# A minibinder for a Magnetospirillum HPt domain

The site on this HPt domain-containing protein from Magnetospirillum posed a problem of mixed chemistry. Leucine, methionine and phenylalanine side chains lay among charged residues, with glycines exposing stretches of backbone. A binder had to cover the nonpolar surface while accommodating the charges beside it.

Target sequence, possibly one domain of the protein: MSRVVPPAIPAGLEGLLGRFIEEMQGDLARLLALAESGDDGLAEHLHAMRGKCAMFGEDILFAELSAIEAGGRPDSLQLAAISARVAELASLRDTPGS

Starting minibinder, 83 residues: MRRVWELVKVSSKGRRYRMRIELVSDTLLEVTVFNENGEVVWVGATYKKSFTDDEVDAFVEGYRSFFPPILEEIEEKEEEAAQ

The binder faced the target with its first helix and its fourth strand. The site comprised a loop, target P10 to L13, and helical surfaces around target L16, R19, R50, K52 and M55. Each variant was made from the best design so far and compared with it, and all substitutions were in the binder. All structures and binding effects here were computed, and none was measured in an experiment.

## The binder helix and its surroundings

The first variant combined E72D and E73Y. Binder E72 had grazed target R19, and E73 had lightly touched target G12, G15 and L16. The pair was predicted to be neutral and was not kept. Y73 lay against target G15 and L16, while the shorter D72 had no steady contact. A gain at one position may have offset a loss at the other, or neither may have mattered much.

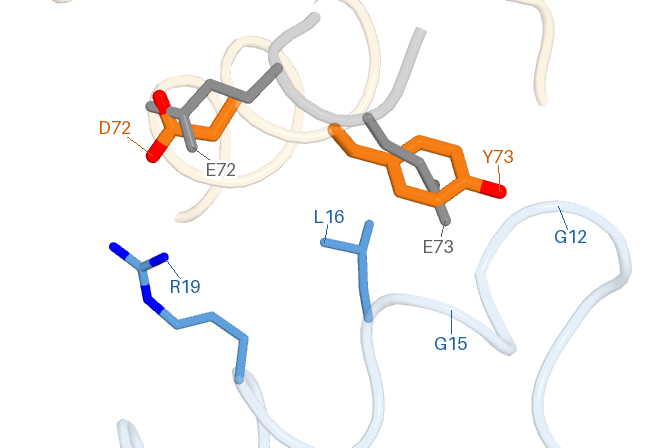
E73Y and E72D near target G12, G15, L16 and R19, with old side chains in gray, new ones in orange and target residues in blue. Here and below, any dashes link polar atoms that lie close in one sampled model; the text goes by what most predictions agree on, which may be fewer bonds.

G44M and G62Q replaced two binder glycines, one on the strand just touching target A11 and one on the helix brushing target G51, K52 and M55. Predicted affinity decreased sharply, and the variant was dropped. The model could not place the binder with confidence, so the new contacts were uncertain. One or both long side chains may have lacked room.

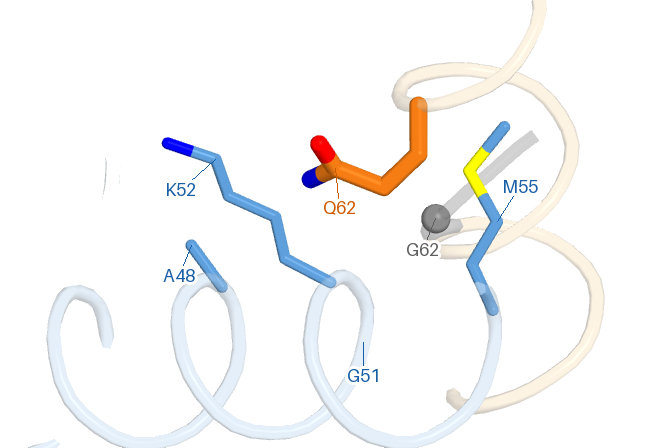
G62Q with target A48, G51, K52 and M55.

Y63A removed a helix ring that rested on target M55. Predicted affinity was about unchanged, and tyrosine stayed. A63 still touched M55, and binder K48 gained a salt bridge to target D59, while binder F59 lost target A54 and binder F66 lost target R19. These shifts may have balanced, leaving the ring dispensable in this setting.

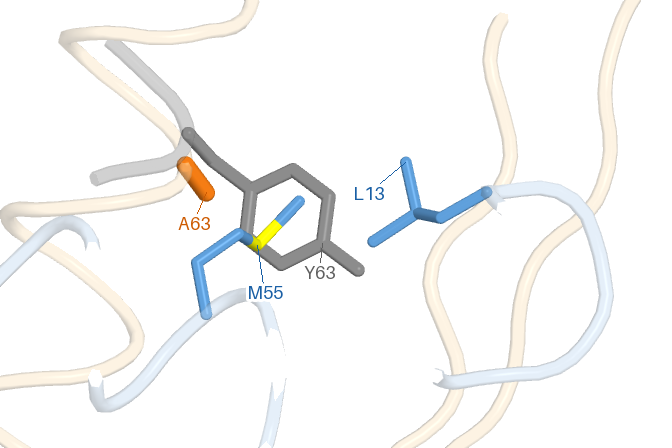
Y63A with target L13 and M55.

D54L replaced the helix aspartate that formed a salt bridge with target R50. The variant underperformed in silico and was set aside. L54 found no lasting partner on the target. Leucine is close to aspartate in size but cannot pair with an arginine's charge, which probably explained the loss.

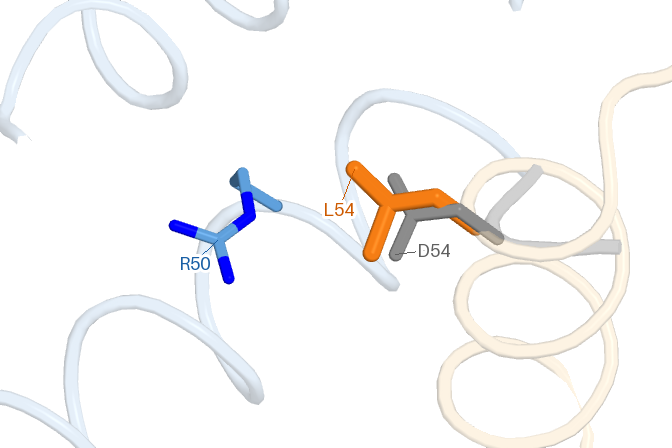
D54L with target R50.

## The strand at the target loop and the middle of the helix

G44A added a methyl group to the strand, where glycine had made only slight contact with target A11. It was predicted to be beneficial and became the best design so far. A44 touched A11 just as lightly, so the contacts did not explain the gain. Alanine may have steadied the strand, since it restricts the backbone more than glycine does.

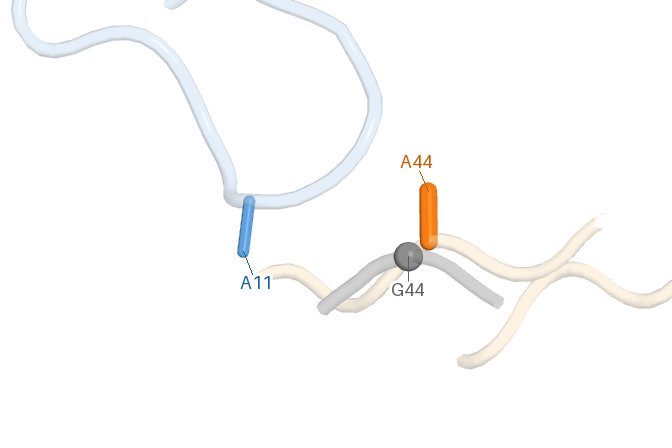
G44A with target A11.

W42F was then paired with E73Y. In the current design, binder W42 lay against target L13 and binder E73 against target L16. This variant was a better predicted binder, and both substitutions were carried forward. F42 reached target L13 and L16, Y73 covered target G15 and L16, and binder A44 now met L13 too. Closer nonpolar packing around the two leucines was a plausible cause, although neither substitution was tested alone.

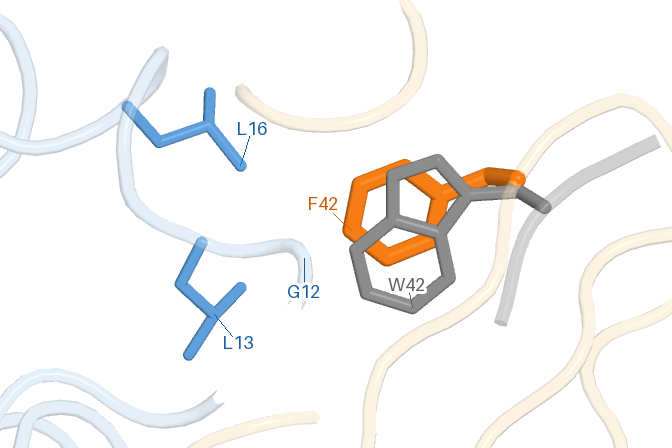
W42F with target G12, L13 and L16.

A45N and Y63F came together. Binder A45 formed a backbone-to-backbone hydrogen bond with target A11, and binder Y63 contacted target L13 and M55. The combination was expected to hurt and was not kept. Both new residues retained those contacts, leaving the loss unexplained. Asparagine's modest preference for strands or the missing tyrosine hydroxyl could have contributed.

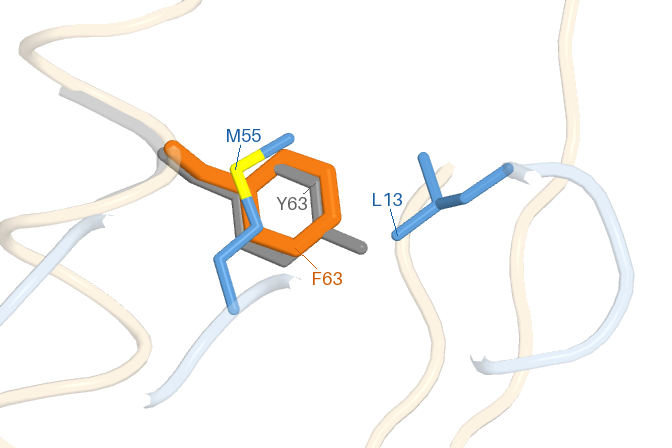
Y63F with target L13 and M55.

G62N changed only the helix glycine that skimmed target G51, K52 and M55. The substitution was predicted to be strongly deleterious, and glycine was retained. N62 hydrogen-bonded to the backbone of target G51 and pressed against G51 and M55, and binder A44 gained target G12. However, binder F42 lost target L13, binder A58 lost target F62, and the salt bridge from binder D54 to target R50 broke. A side chain here probably pushed the helix out of position, which would also fit the earlier variant containing G62Q.

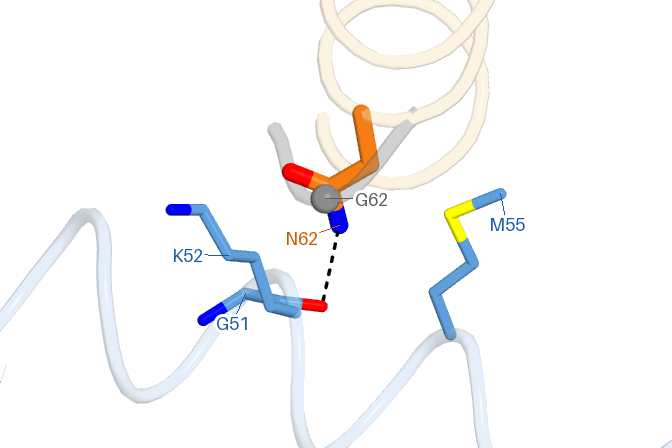
G62N with target G51, K52 and M55.

T46V exchanged a hydroxyl for a methyl group on the strand residue that sat against target P10. Predicted affinity decreased, so threonine stayed. V46 still met P10, and the contacts offered no explanation. Because the two side chains have nearly the same shape, the hydroxyl may have been useful for facing water or bonding within the binder.

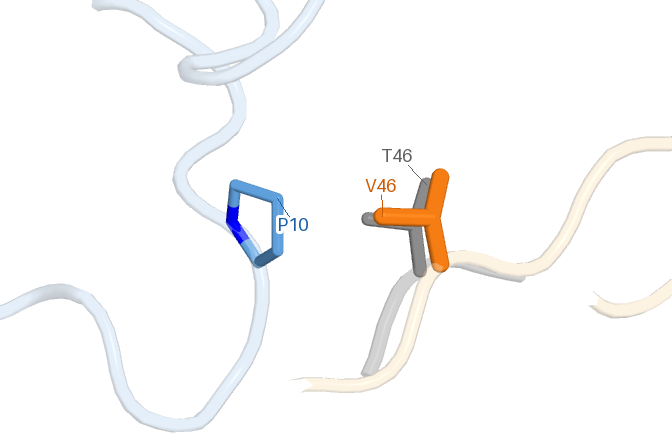
T46V with target P10.

## Along the helix face

E72Y and Y73M altered neighbouring helix positions, where binder E72 had a marginal contact with target R19 and Y73 covered target G15 and L16. The result was a poorer predicted binder and was discarded. Y72 made no steady contact, and M73 reached only L16. On the strand, F42 lost target L16, A44 lost target L13, and A45 lost its hydrogen bond to target A11. The ring at 73 may have helped seat this whole region, though the lost charge at 72 could also have mattered.

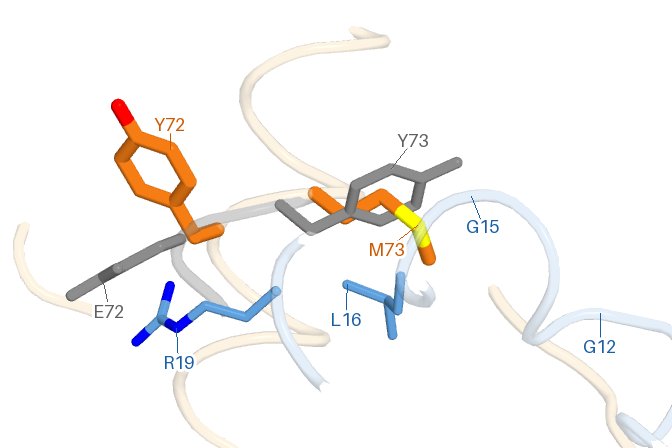
Y73M and E72Y with target G12, G15, L16 and R19.

E61Y replaced a helix glutamate that leaned on target H47. It was predicted to be neutral and was not adopted. Y61 kept H47 and added target A48. The extra contact perhaps only made up for the loss of a well-solvated, helix-friendly residue.

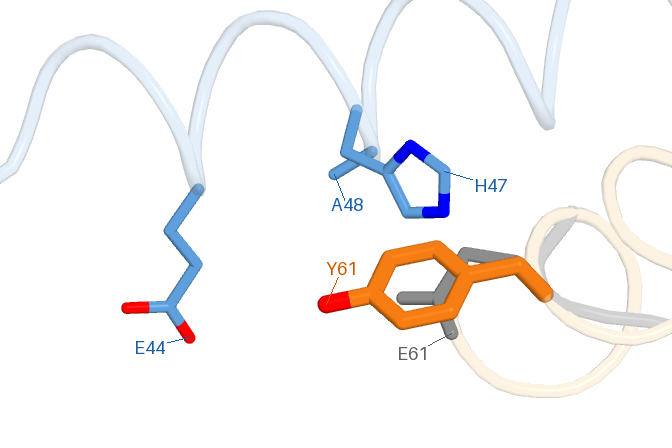
E61Y with target E44, H47 and A48.

D57Y and E72Q removed two acidic groups from the helix. Binder D57 had no consistent target partner, and E72 only brushed target R19. The variant performed about as well in silico as the best design so far, which remained in place. Neither new residue engaged the target steadily, suggesting that both positions were peripheral at this stage.

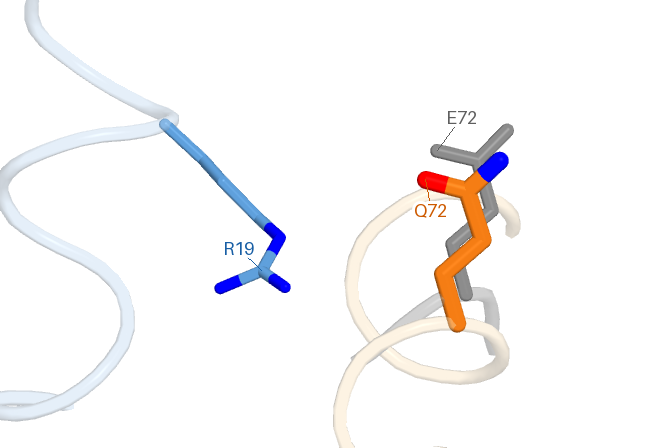
E72Q with target R19.

F59I put a smaller, branched side chain where the binder's phenylalanine met target A54 and M55. Predicted affinity increased, and the substitution was kept. I59 held the same two partners, while binder E61 lost target H47. No added contact accounted for the gain, but isoleucine may have fitted the space between the proteins more comfortably than a rigid ring.

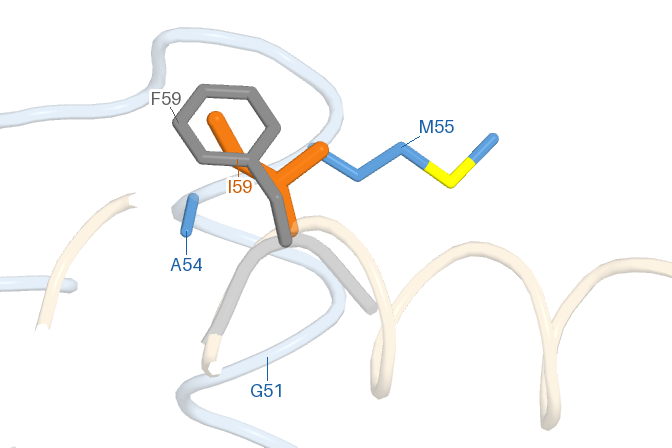
F59I with target G51, A54 and M55.

## The strand edge and the patch around target M55

A45L was combined with S65V. Binder A45 supplied the backbone hydrogen bond to target A11, and S65 on the helix made only faint contact with target A48 and K52. The pair outperformed the best design so far in silico, and both were carried forward. L45 preserved the hydrogen bond, V65 packed against A48 and K52, and binder E61 regained target H47. Valine could have covered the alanine and the lysine's hydrocarbon stem, while leucine could have stabilized the strand. Their separate contributions were unknown.

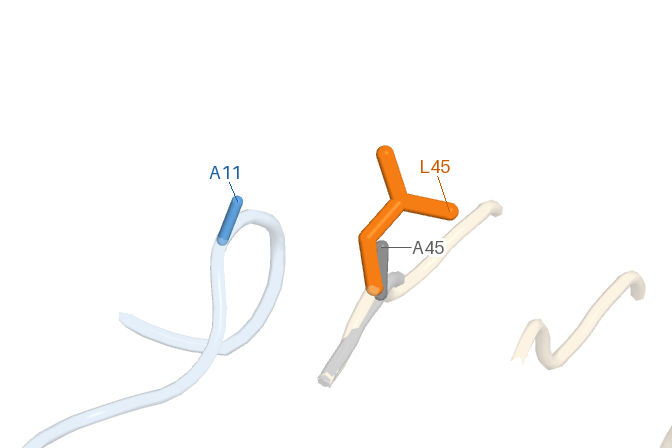
A45L with target A11.

I70V shortened a helix residue that barely reached target L16 and M55. It was expected neither to help nor to hurt, and isoleucine stayed. V70 made the same light contacts, so the missing methyl group probably contributed little to the interface.

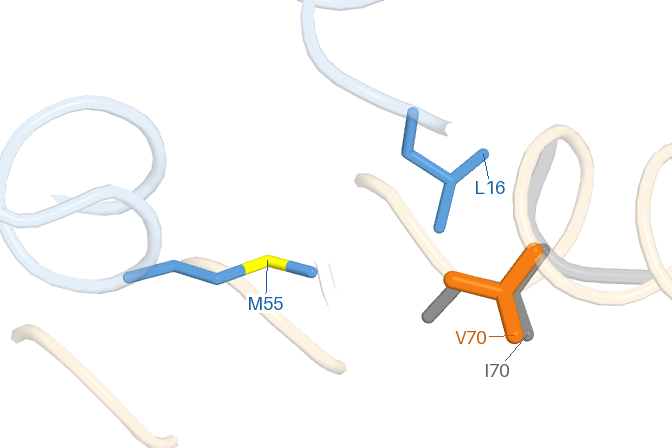
I70V with target L16 and M55.

F42A and F66L removed two aromatic rings. Binder F42 contacted target L13 and L16, while F66 sat among target L16, R19, F20, E23, K52, M55 and F56. Predicted affinity stayed about the same, and both phenylalanines were retained. A42 had no steady contact, L66 kept target E23, K52, M55 and F56, and binder Y63 lost target L13. The contacts did not explain why so much lost packing was tolerated. Leucine may have preserved the most useful part of the interaction at 66.

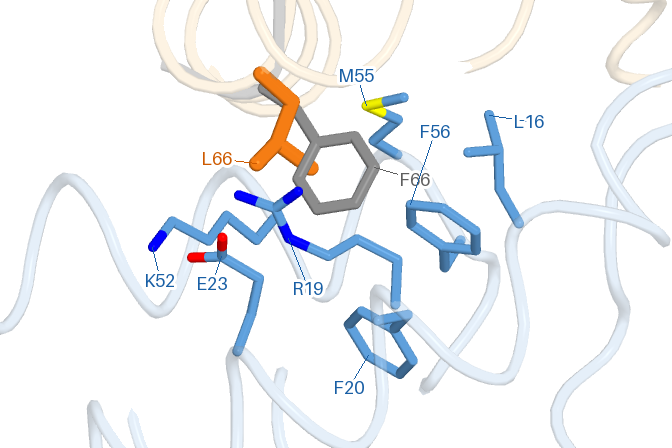
F66L with target L16, R19, F20, E23, K52, M55 and F56.

L45Y placed a ring on the strand residue whose backbone bonded to target A11. The change was predicted to be neutral, and leucine remained. Y45 made the same hydrogen bond, consistent with a position that met the target through its main chain and had room for a large side chain.

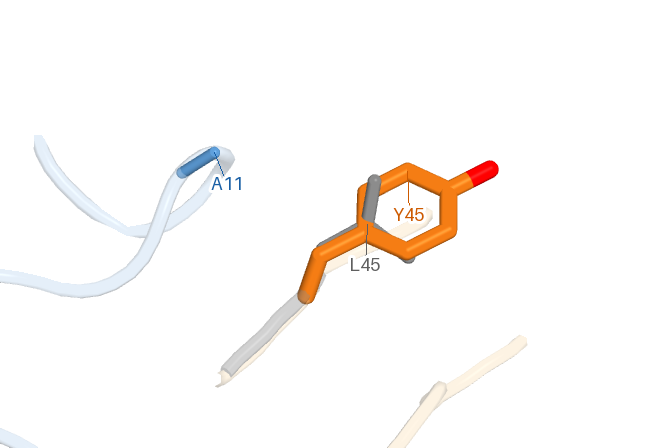
L45Y with target A11.

## The complete interface

The best design overall carried W42F, G44A, A45L, F59I, S65V and E73Y. It was a far better predicted binder than the starting design, and its interface was modelled with confidence.

Final sequence: MRRVWELVKVSSKGRRYRMRIELVSDTLLEVTVFNENGEVVFVALTYKKSFTDDEVDAIVEGYRVFFPPILEYIEEKEEEAAQ

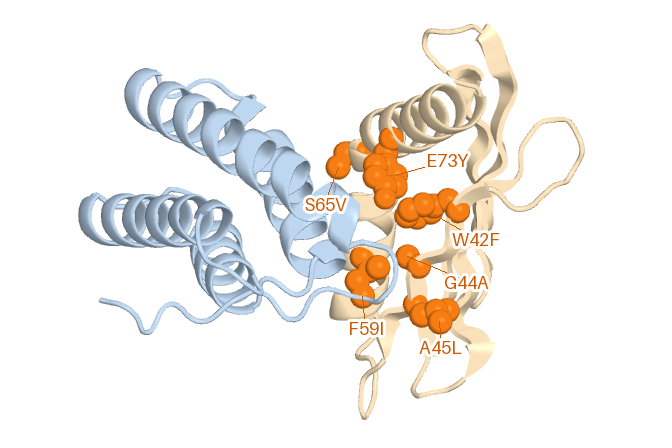
The whole final complex, with the target in pale blue, the binder in pale orange and side chains that differ from the start as orange spheres.

The predictions favored a closely seated helix with glycine at binder position 62, facing target G51, and aspartate at 54, paired with target R50. Around these, they favored nonpolar side chains: isoleucine at 59 against target A54 and M55 and, as part of a pair, valine at 65 against target A48 and K52. Binder F66 made the broadest contact and Y63 bridged target L13 and M55, although variants with smaller nonpolar residues at either position held up in silico. Binder E72 formed a salt bridge with target R19 in the final model, but its value was never isolated.

At the target loop, the predictions favored alanine at binder position 44 and threonine at 46, with the backbone of 45 bonded to target A11 and either leucine or tyrosine as its side chain. Binder F42 and Y73 were favored together over the surface formed by target L13, G15 and L16. The changes to avoid were added bulk at 62, loss of the acid at 54, valine at 46, and the combinations A45N with Y63F and E72Y with Y73M. Extra contacts alone did not reliably raise predicted affinity, and a new hydrogen bond was a poor trade when established contacts were lost with it.